A minibinder against a Pseudomonas Cro/CI family regulator

A proline near the start of a helix, flanked by a tyrosine and a methionine, was the most distinctive residue of this site. Proline has no backbone NH to donate, and its ring offers a partner a small, rigid, nonpolar surface. This one belonged to the target, a Cro/CI family transcriptional regulator from Pseudomonas.

The target sequence was: MTYDEALKHFRTGRAIGDALRVTGSRVSQCRTAGGFSYPMQCVLEKESGGALVARREDDPAQALNDTAA

The starting design, a 79-residue minibinder, was: SLEGALEDIKILASLVFREAKKLGVPVPAALRFFGRKVADFLRRVKEKPMSGQQMSDVGASMIHQAIDFIAREHRRLIQ

Structure prediction before any mutation:
């Protein structure tokens, strides 16, 4: 899922942070980085009951490494 | 990035704990399985640097294997 998809489901950065067990500041860092890591997305998928889908292409580390090659 | 990967591992450990408890799988067994995967990952990183892509691939593999382990143990318990 993208950051925007997670925000639409959870409504606030605070709620996303609660699902991940991280601070709102960490969630803001994820937004600035371009999204959540694939492991974080797996947690959000479970916390959403499957409404959100973890996708490797949405991991900003995946996108950055592809362009940095 | 190693720091980020360690944070992701902690987040995944919390998910493994919650899934095992939810399905009635013994938490110590699930965390031991996950812990073996983490130890393998940390050994690989210590031996040579990994790219962000390689770390993401290992993270995805660890979570899928842990979830599969929990699912198999759950099925065994209900048979």
């Amino acid at each position: 899922m993208t950051y925007d998809e997670a925000l639409k489901h959870f409504r606030t950065g605070r709620a996303i942070g609660d699902a991940l067990r991280v601070t709102g500041s960490r969630v803001s860092q994820c937004r600035t980085a371009g999204g959540f890591s694939y492991p974080m997305q797996c947690v959000l998928e479970k916390e959403s009951g499957g409404a959100l889908v973890a996708r490797r292409e949405d991991d900003p580390a995946q996108a950055l490494n592809d362009t940095a090659a | 990035s190693l720091e980020g990967a360690l944070e992701d591992i902690k987040i995944l450990a919390s998910l493994v704990f919650r899934e095992a408890k939810k399905l009635g799988v013994p938490v110590p067994a699930a965390l031991r399985f996950f812990g073996r995967k983490v130890a393998d990952f940390l050994r690989r990183v210590k031996e040579k640097p990994m790219s962000g892509q390689q770390m993401s691939d290992v993270g995805a593999s660890m979570i899928h294997q842990a979830i599969d382990f929990i699912a198999r143990e759950h099925r065994r318990l209900i048979q």

Nothing was measured in a laboratory: both the structures and the outcomes were computed predictions. Each candidate was made from the current lead, the best design up to that point, and compared with it.

The first candidate carried Q53N in the binder's third helix. The starting design had no reliable placement on the target, so Gln53 had no assignable partners. The modelled interface was essentially unchanged, and the shorter amide left the placement just as uncertain.

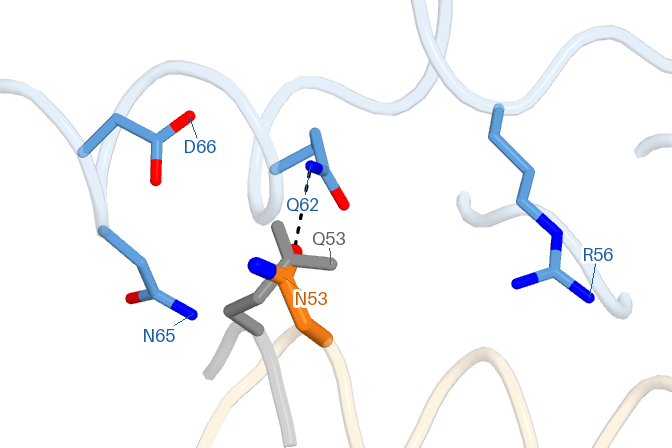
Q53N near target Arg56, Gln62, Asn65 and Asp66, with the old side chain gray, the new one orange and target residues blue. Only one of the repeated predictions is pictured each time, with dashes for its possible hydrogen bonds; the text counts only contacts that most of the models share.

E7D and E19H replaced two glutamates of the binder's first helix, whose contacts were likewise unknown. The modelled interface deteriorated. With no dependable pose, neither mutation could be singled out.

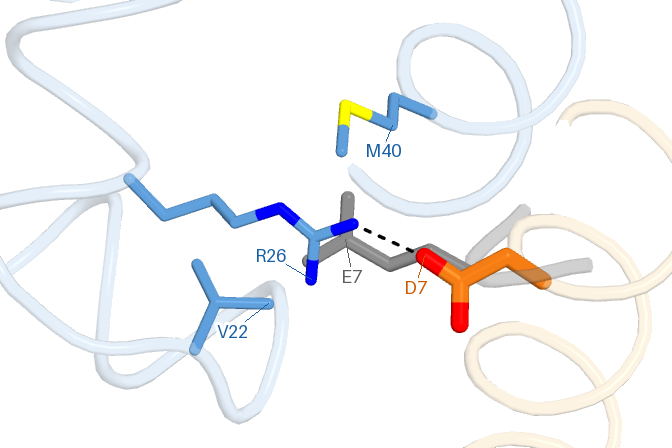
E7D with target Val22, Arg26 and Met40.

D8E and R18E lengthened one acid and reversed one charge on the same unplaced helix. Again the modelled interface deteriorated, and no trustworthy contacts emerged to explain why.

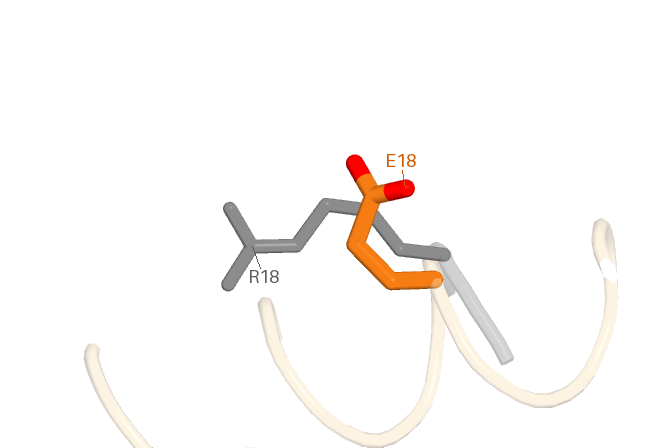
R18E, with the old binder laid onto the new pose and no target residue near enough to draw.

L15T put a small, hydroxyl-bearing side chain in place of binder Leu15, another first-helix residue without defined partners. The modelled interface improved, and this candidate became the current lead. The binder now took a definite position, with Thr15 against target Val43. Threonine may have suited a spot where nonpolar surface bordered charged residues better than the wholly nonpolar leucine did.

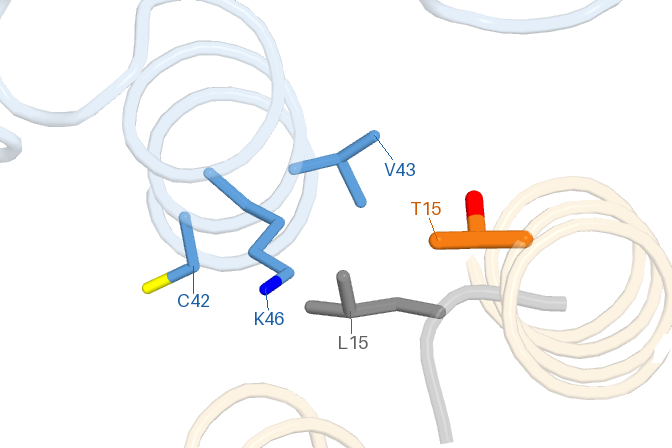
L15T with target Cys42, Val43 and Lys46.

One turn away, I11M replaced binder Ile11, which rested on target Leu20, Val22 and Met40. The modelled interface held level, and isoleucine was retained. Methionine kept those partners and also reached Val43, which suggested that either medium-sized side chain covered this hydrophobic patch adequately.

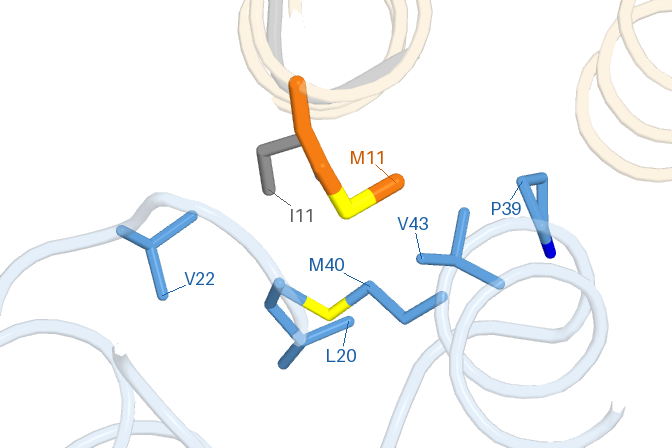
I11M among target Leu20, Val22, Pro39, Met40 and Val43.

Q53E gave a negative charge to binder position 53, where glutamine now lay against target Gln62. It made no appreciable difference to the modelled interface and was not kept. Glutamate met the same residue, so this contact seemed indifferent to the charge.

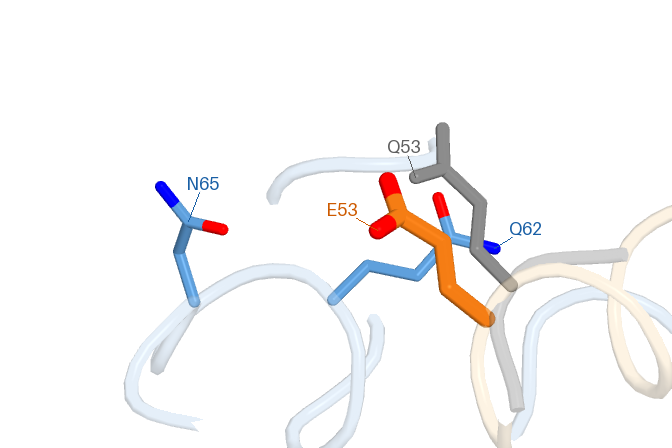
Q53E beside target Gln62 and Asn65.

H64L exchanged His64, which only grazed target Cys42 from the binder's third helix. The modelled interface deteriorated sharply, and the binder could no longer be placed with confidence. So faint a contact did not explain the loss, although the polar ring may have helped to orient the helix.

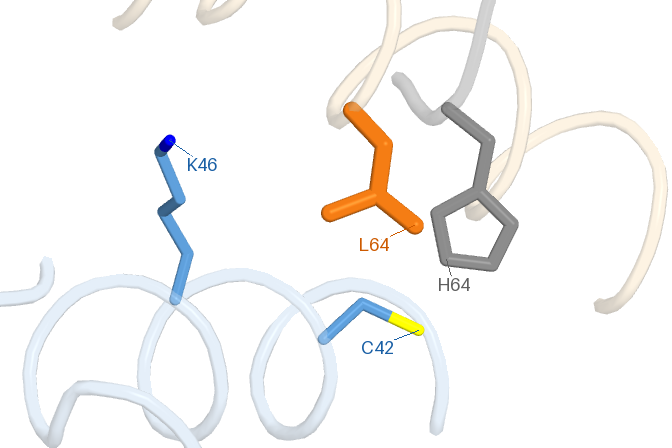
H64L near target Cys42 and Lys46.

Further along that helix, I67L altered binder Ile67, which leaned on target Lys46. The modelled interface improved, and the mutation was carried forward. Leucine touched the same lysine, so no new partner accounted for the gain. Its branching may have fitted the lysine's hydrocarbon stem better, or its greater preference for helices may have helped.

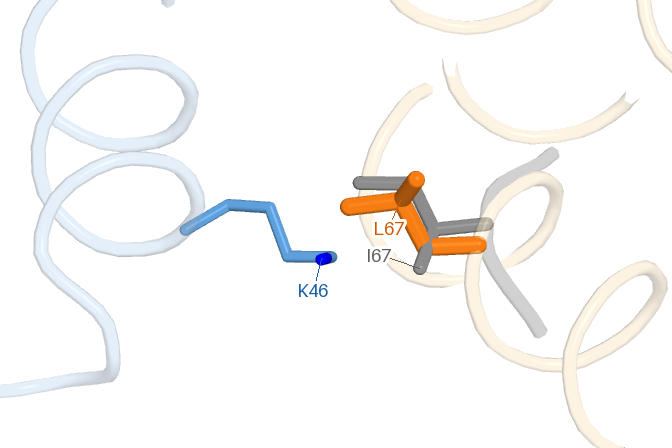
I67L against target Lys46.

G52D and I63Y came together in the third helix, where binder Gly52 had no lasting contact and Ile63 merely brushed target Cys42. The modelled interface improved greatly, and both entered the current lead. Tyr63 lay across target Cys42 and Val43, and binder His64 settled onto Cys42, while Asp52 found no regular partner. Binder Glu19 and Ser56 parted from target Lys46 and Pro39, respectively. An aromatic ring covering more nonpolar surface was the likeliest explanation, but a contribution from replacing the flexible glycine could not be excluded.

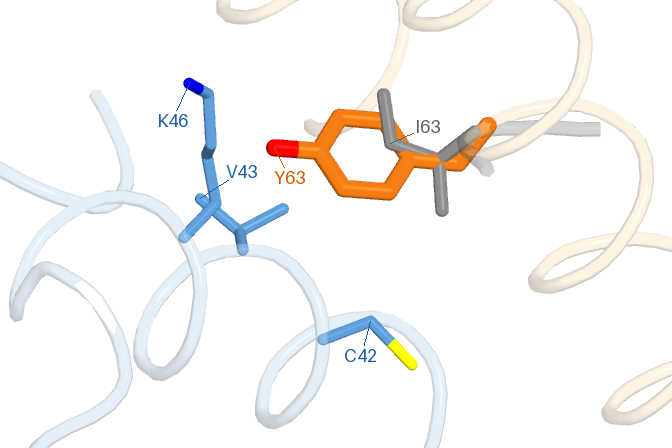
I63Y with target Cys42, Val43 and Lys46.

Y63W then enlarged the ring that covered target Cys42 and Val43. The modelled interface stayed much the same, so tyrosine remained. Tryptophan extended to target Lys46, but binder His64 lost its contact with Cys42, and the two effects may have cancelled.

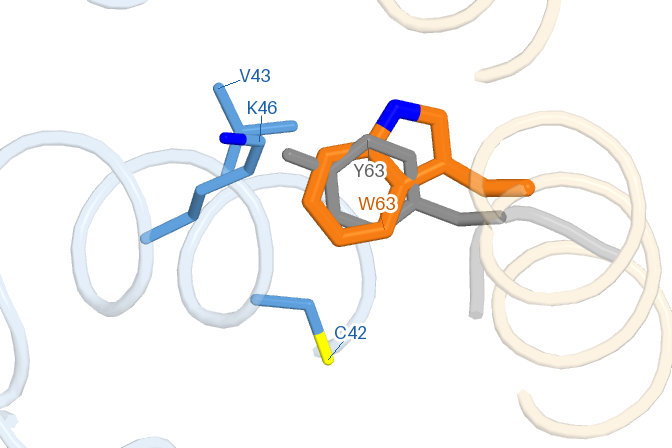
Y63W with target Cys42, Val43 and Lys46.

I11W introduced the same large ring where binder Ile11 met target Leu20, Val22 and Met40. Here the modelled interface deteriorated. Tryptophan added contacts with target Pro39 and Val43 and a hydrogen bond to the Leu20 backbone. However, binder Asp8 lost its hydrogen bond to target Ser37, and binder Ser14 no longer nestled against target Arg21. The extra bulk probably won its contacts at its neighbours' expense.

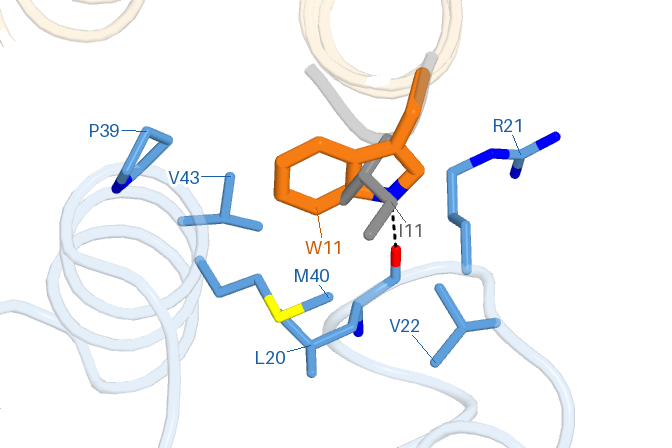
I11W among target Leu20, Arg21, Val22, Pro39, Met40 and Val43.

E7W and D8W replaced two acids in the binder's first helix. Glu7 had formed a salt bridge with target Arg26, while Asp8 had hydrogen-bonded to target Ser37 and touched Pro39. A large deterioration of the modelled interface followed. The binder shifted, with Trp7 bonding to the target's Leu20 backbone and covering Val22, Pro39, Met40 and Val43, and Trp8 resting on Pro39. Binder Ile11 left Val22 and Met40 to join binder Lys10 at target Arg21, and binder Leu12 came off Pro39. The paired rings apparently traded specific polar contacts for a poorer register of the helix, though their separate shares were unknown.

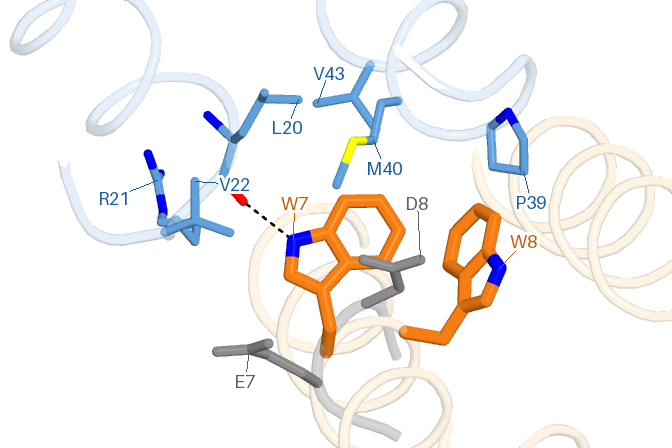
E7W and D8W near target Leu20, Arg21, Val22, Pro39, Met40 and Val43, with the old binder laid onto the new pose.

S14D and D57W involved both contacting helices. Binder Ser14 had lain against target Arg21 and shared a backbone hydrogen bond with it, and binder Asp57 had formed a salt bridge with target Arg56. The modelled interface deteriorated. Asp14 scarcely reached Arg21, and Trp57 touched Arg56 without pairing its charge. Binder Arg18 lost a hydrogen bond to the target's Asp18 backbone, and binder His64 left target Cys42, although binder Glu19 and Gln53 gained interactions with target Lys46 and Gln62. Disturbed polar contacts were a plausible cause, but either mutation could have been responsible.

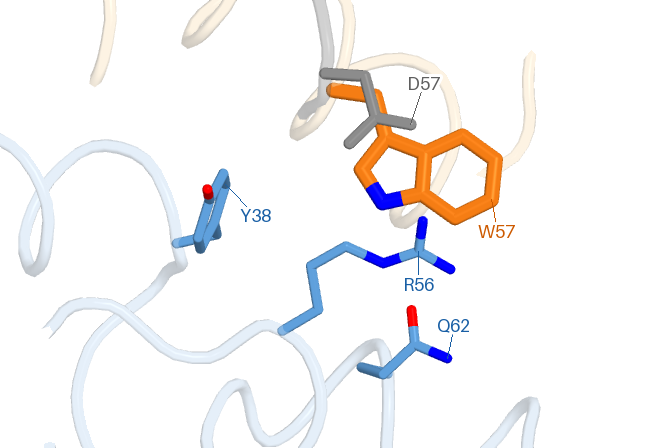
D57W with target Tyr38, Arg56 and Gln62.

F17E and S56A changed binder Phe17, which had no persistent partner, and Ser56, which hydrogen-bonded to target Gln62. The modelled interface improved, and the pair passed into the current lead. Ala56 sat against target Pro39, while Glu17 made no stable contact. A helix-favoring methyl group may have suited the proline ring, and glutamate may have suited a position outside the interface, but neither was tested alone.

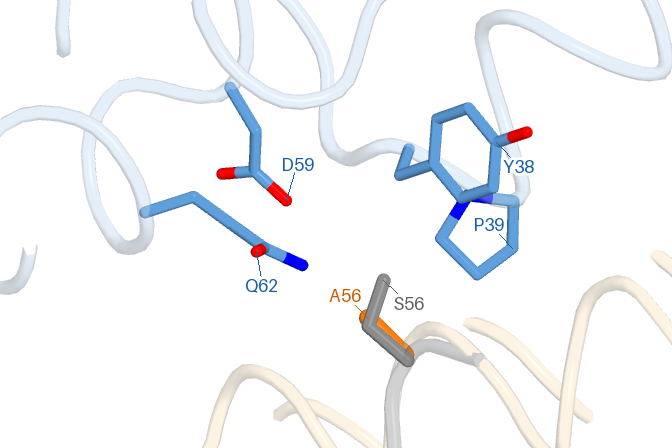
S56A with target Tyr38, Pro39, Asp59 and Gln62.

T15E and D57A replaced binder Thr15, which touched target Val43, and Asp57, the charge partner of target Arg56. On balance the modelled interface was unchanged, and the current lead stood. Glu15 reached target Val43, Lys46 and Glu47, close to the like charge of the last, and Ala57 gave up the salt bridge. Binder Glu17 paired with target Arg21 and binder Glu19 met target Lys46, whereas binder Ser14, Arg18 and Tyr63 shed some contact. These gains and losses may have offset one another.

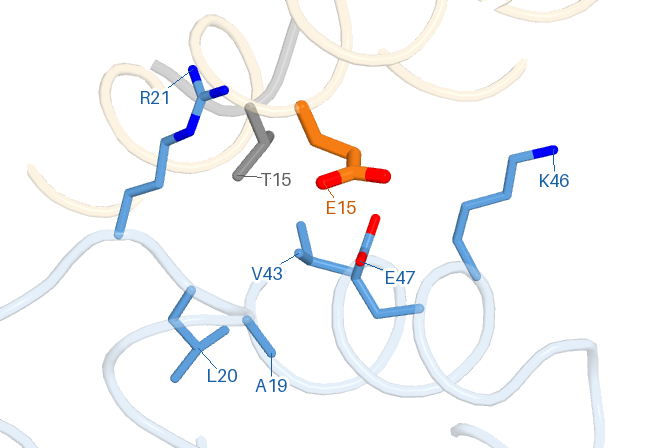
T15E among target Ala19, Leu20, Arg21, Val43, Lys46 and Glu47.

L12F and A56L enlarged binder Leu12 and Ala56, which approached target Pro39 from different helices. The modelled interface deteriorated severely. Both new side chains still touched the proline, and binder Phe12 and Ile11 reached target Val43, but the hydrogen bonds from binder Asp8 to target Ser37 and from binder Ser14 to target Arg21 disappeared. Crowding around the rigid ring, from one mutation or both, probably displaced the first helix.

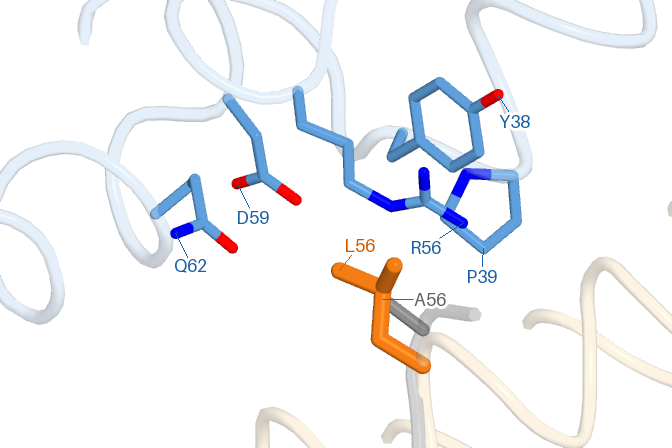
A56L with target Tyr38, Pro39, Arg56, Asp59 and Gln62.

The best design overall was the candidate that combined L15T, F17E, G52D, S56A, I63Y and I67L. Its modelled interface was greatly improved over the start and was predicted with confidence.

Its sequence was: SLEGALEDIKILASTVEREAKKLGVPVPAALRFFGRKVADFLRRVKEKPMSDQQMADVGASMYHQALDFIAREHRRLIQ

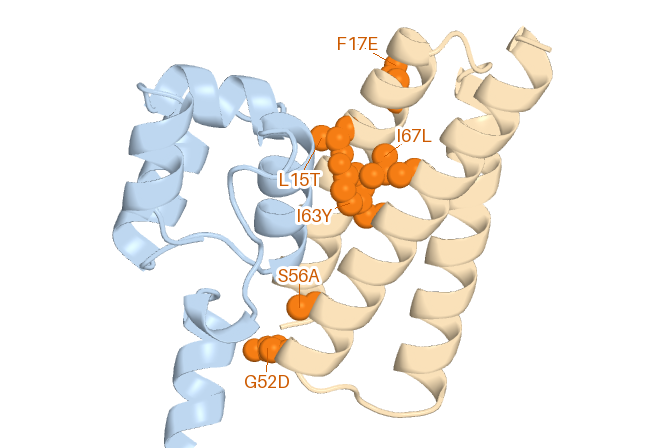
The final complex, with the target pale blue, the binder pale orange and side chains that differ from the start as orange spheres.

Taken together, the predictions favored two binder helices spread over a nonpolar surface on the target. Binder Ile11 covered target Val22 and Met40, binder Leu12 and the small Ala56 met target Pro39, and binder Ala60 lay on target Tyr38. The preferred design also had threonine at binder position 15 against target Val43, an aromatic ring at 63 over Cys42 and Val43, histidine at 64 beside Cys42, and leucine at 67 along Lys46.

Around that surface, the predictions favored an intact polar rim. Binder Asp8 and Ser14 hydrogen-bonded to target Ser37 and Arg21, and binder Arg18 bonded to the backbone of target Asp18 and Ala19 while pairing with Glu47. Binder Glu19 and Asp57 formed salt bridges with target Lys46 and Arg56, though the latter was dispensable in one candidate. The predictions disfavored leucine at binder position 64, tryptophan at 11, tryptophans at 7 and 8 together, and joint enlargement of 12 and 56. Added bulk repeatedly fared poorly when it came at the cost of the first helix's hydrogen bonds to the target.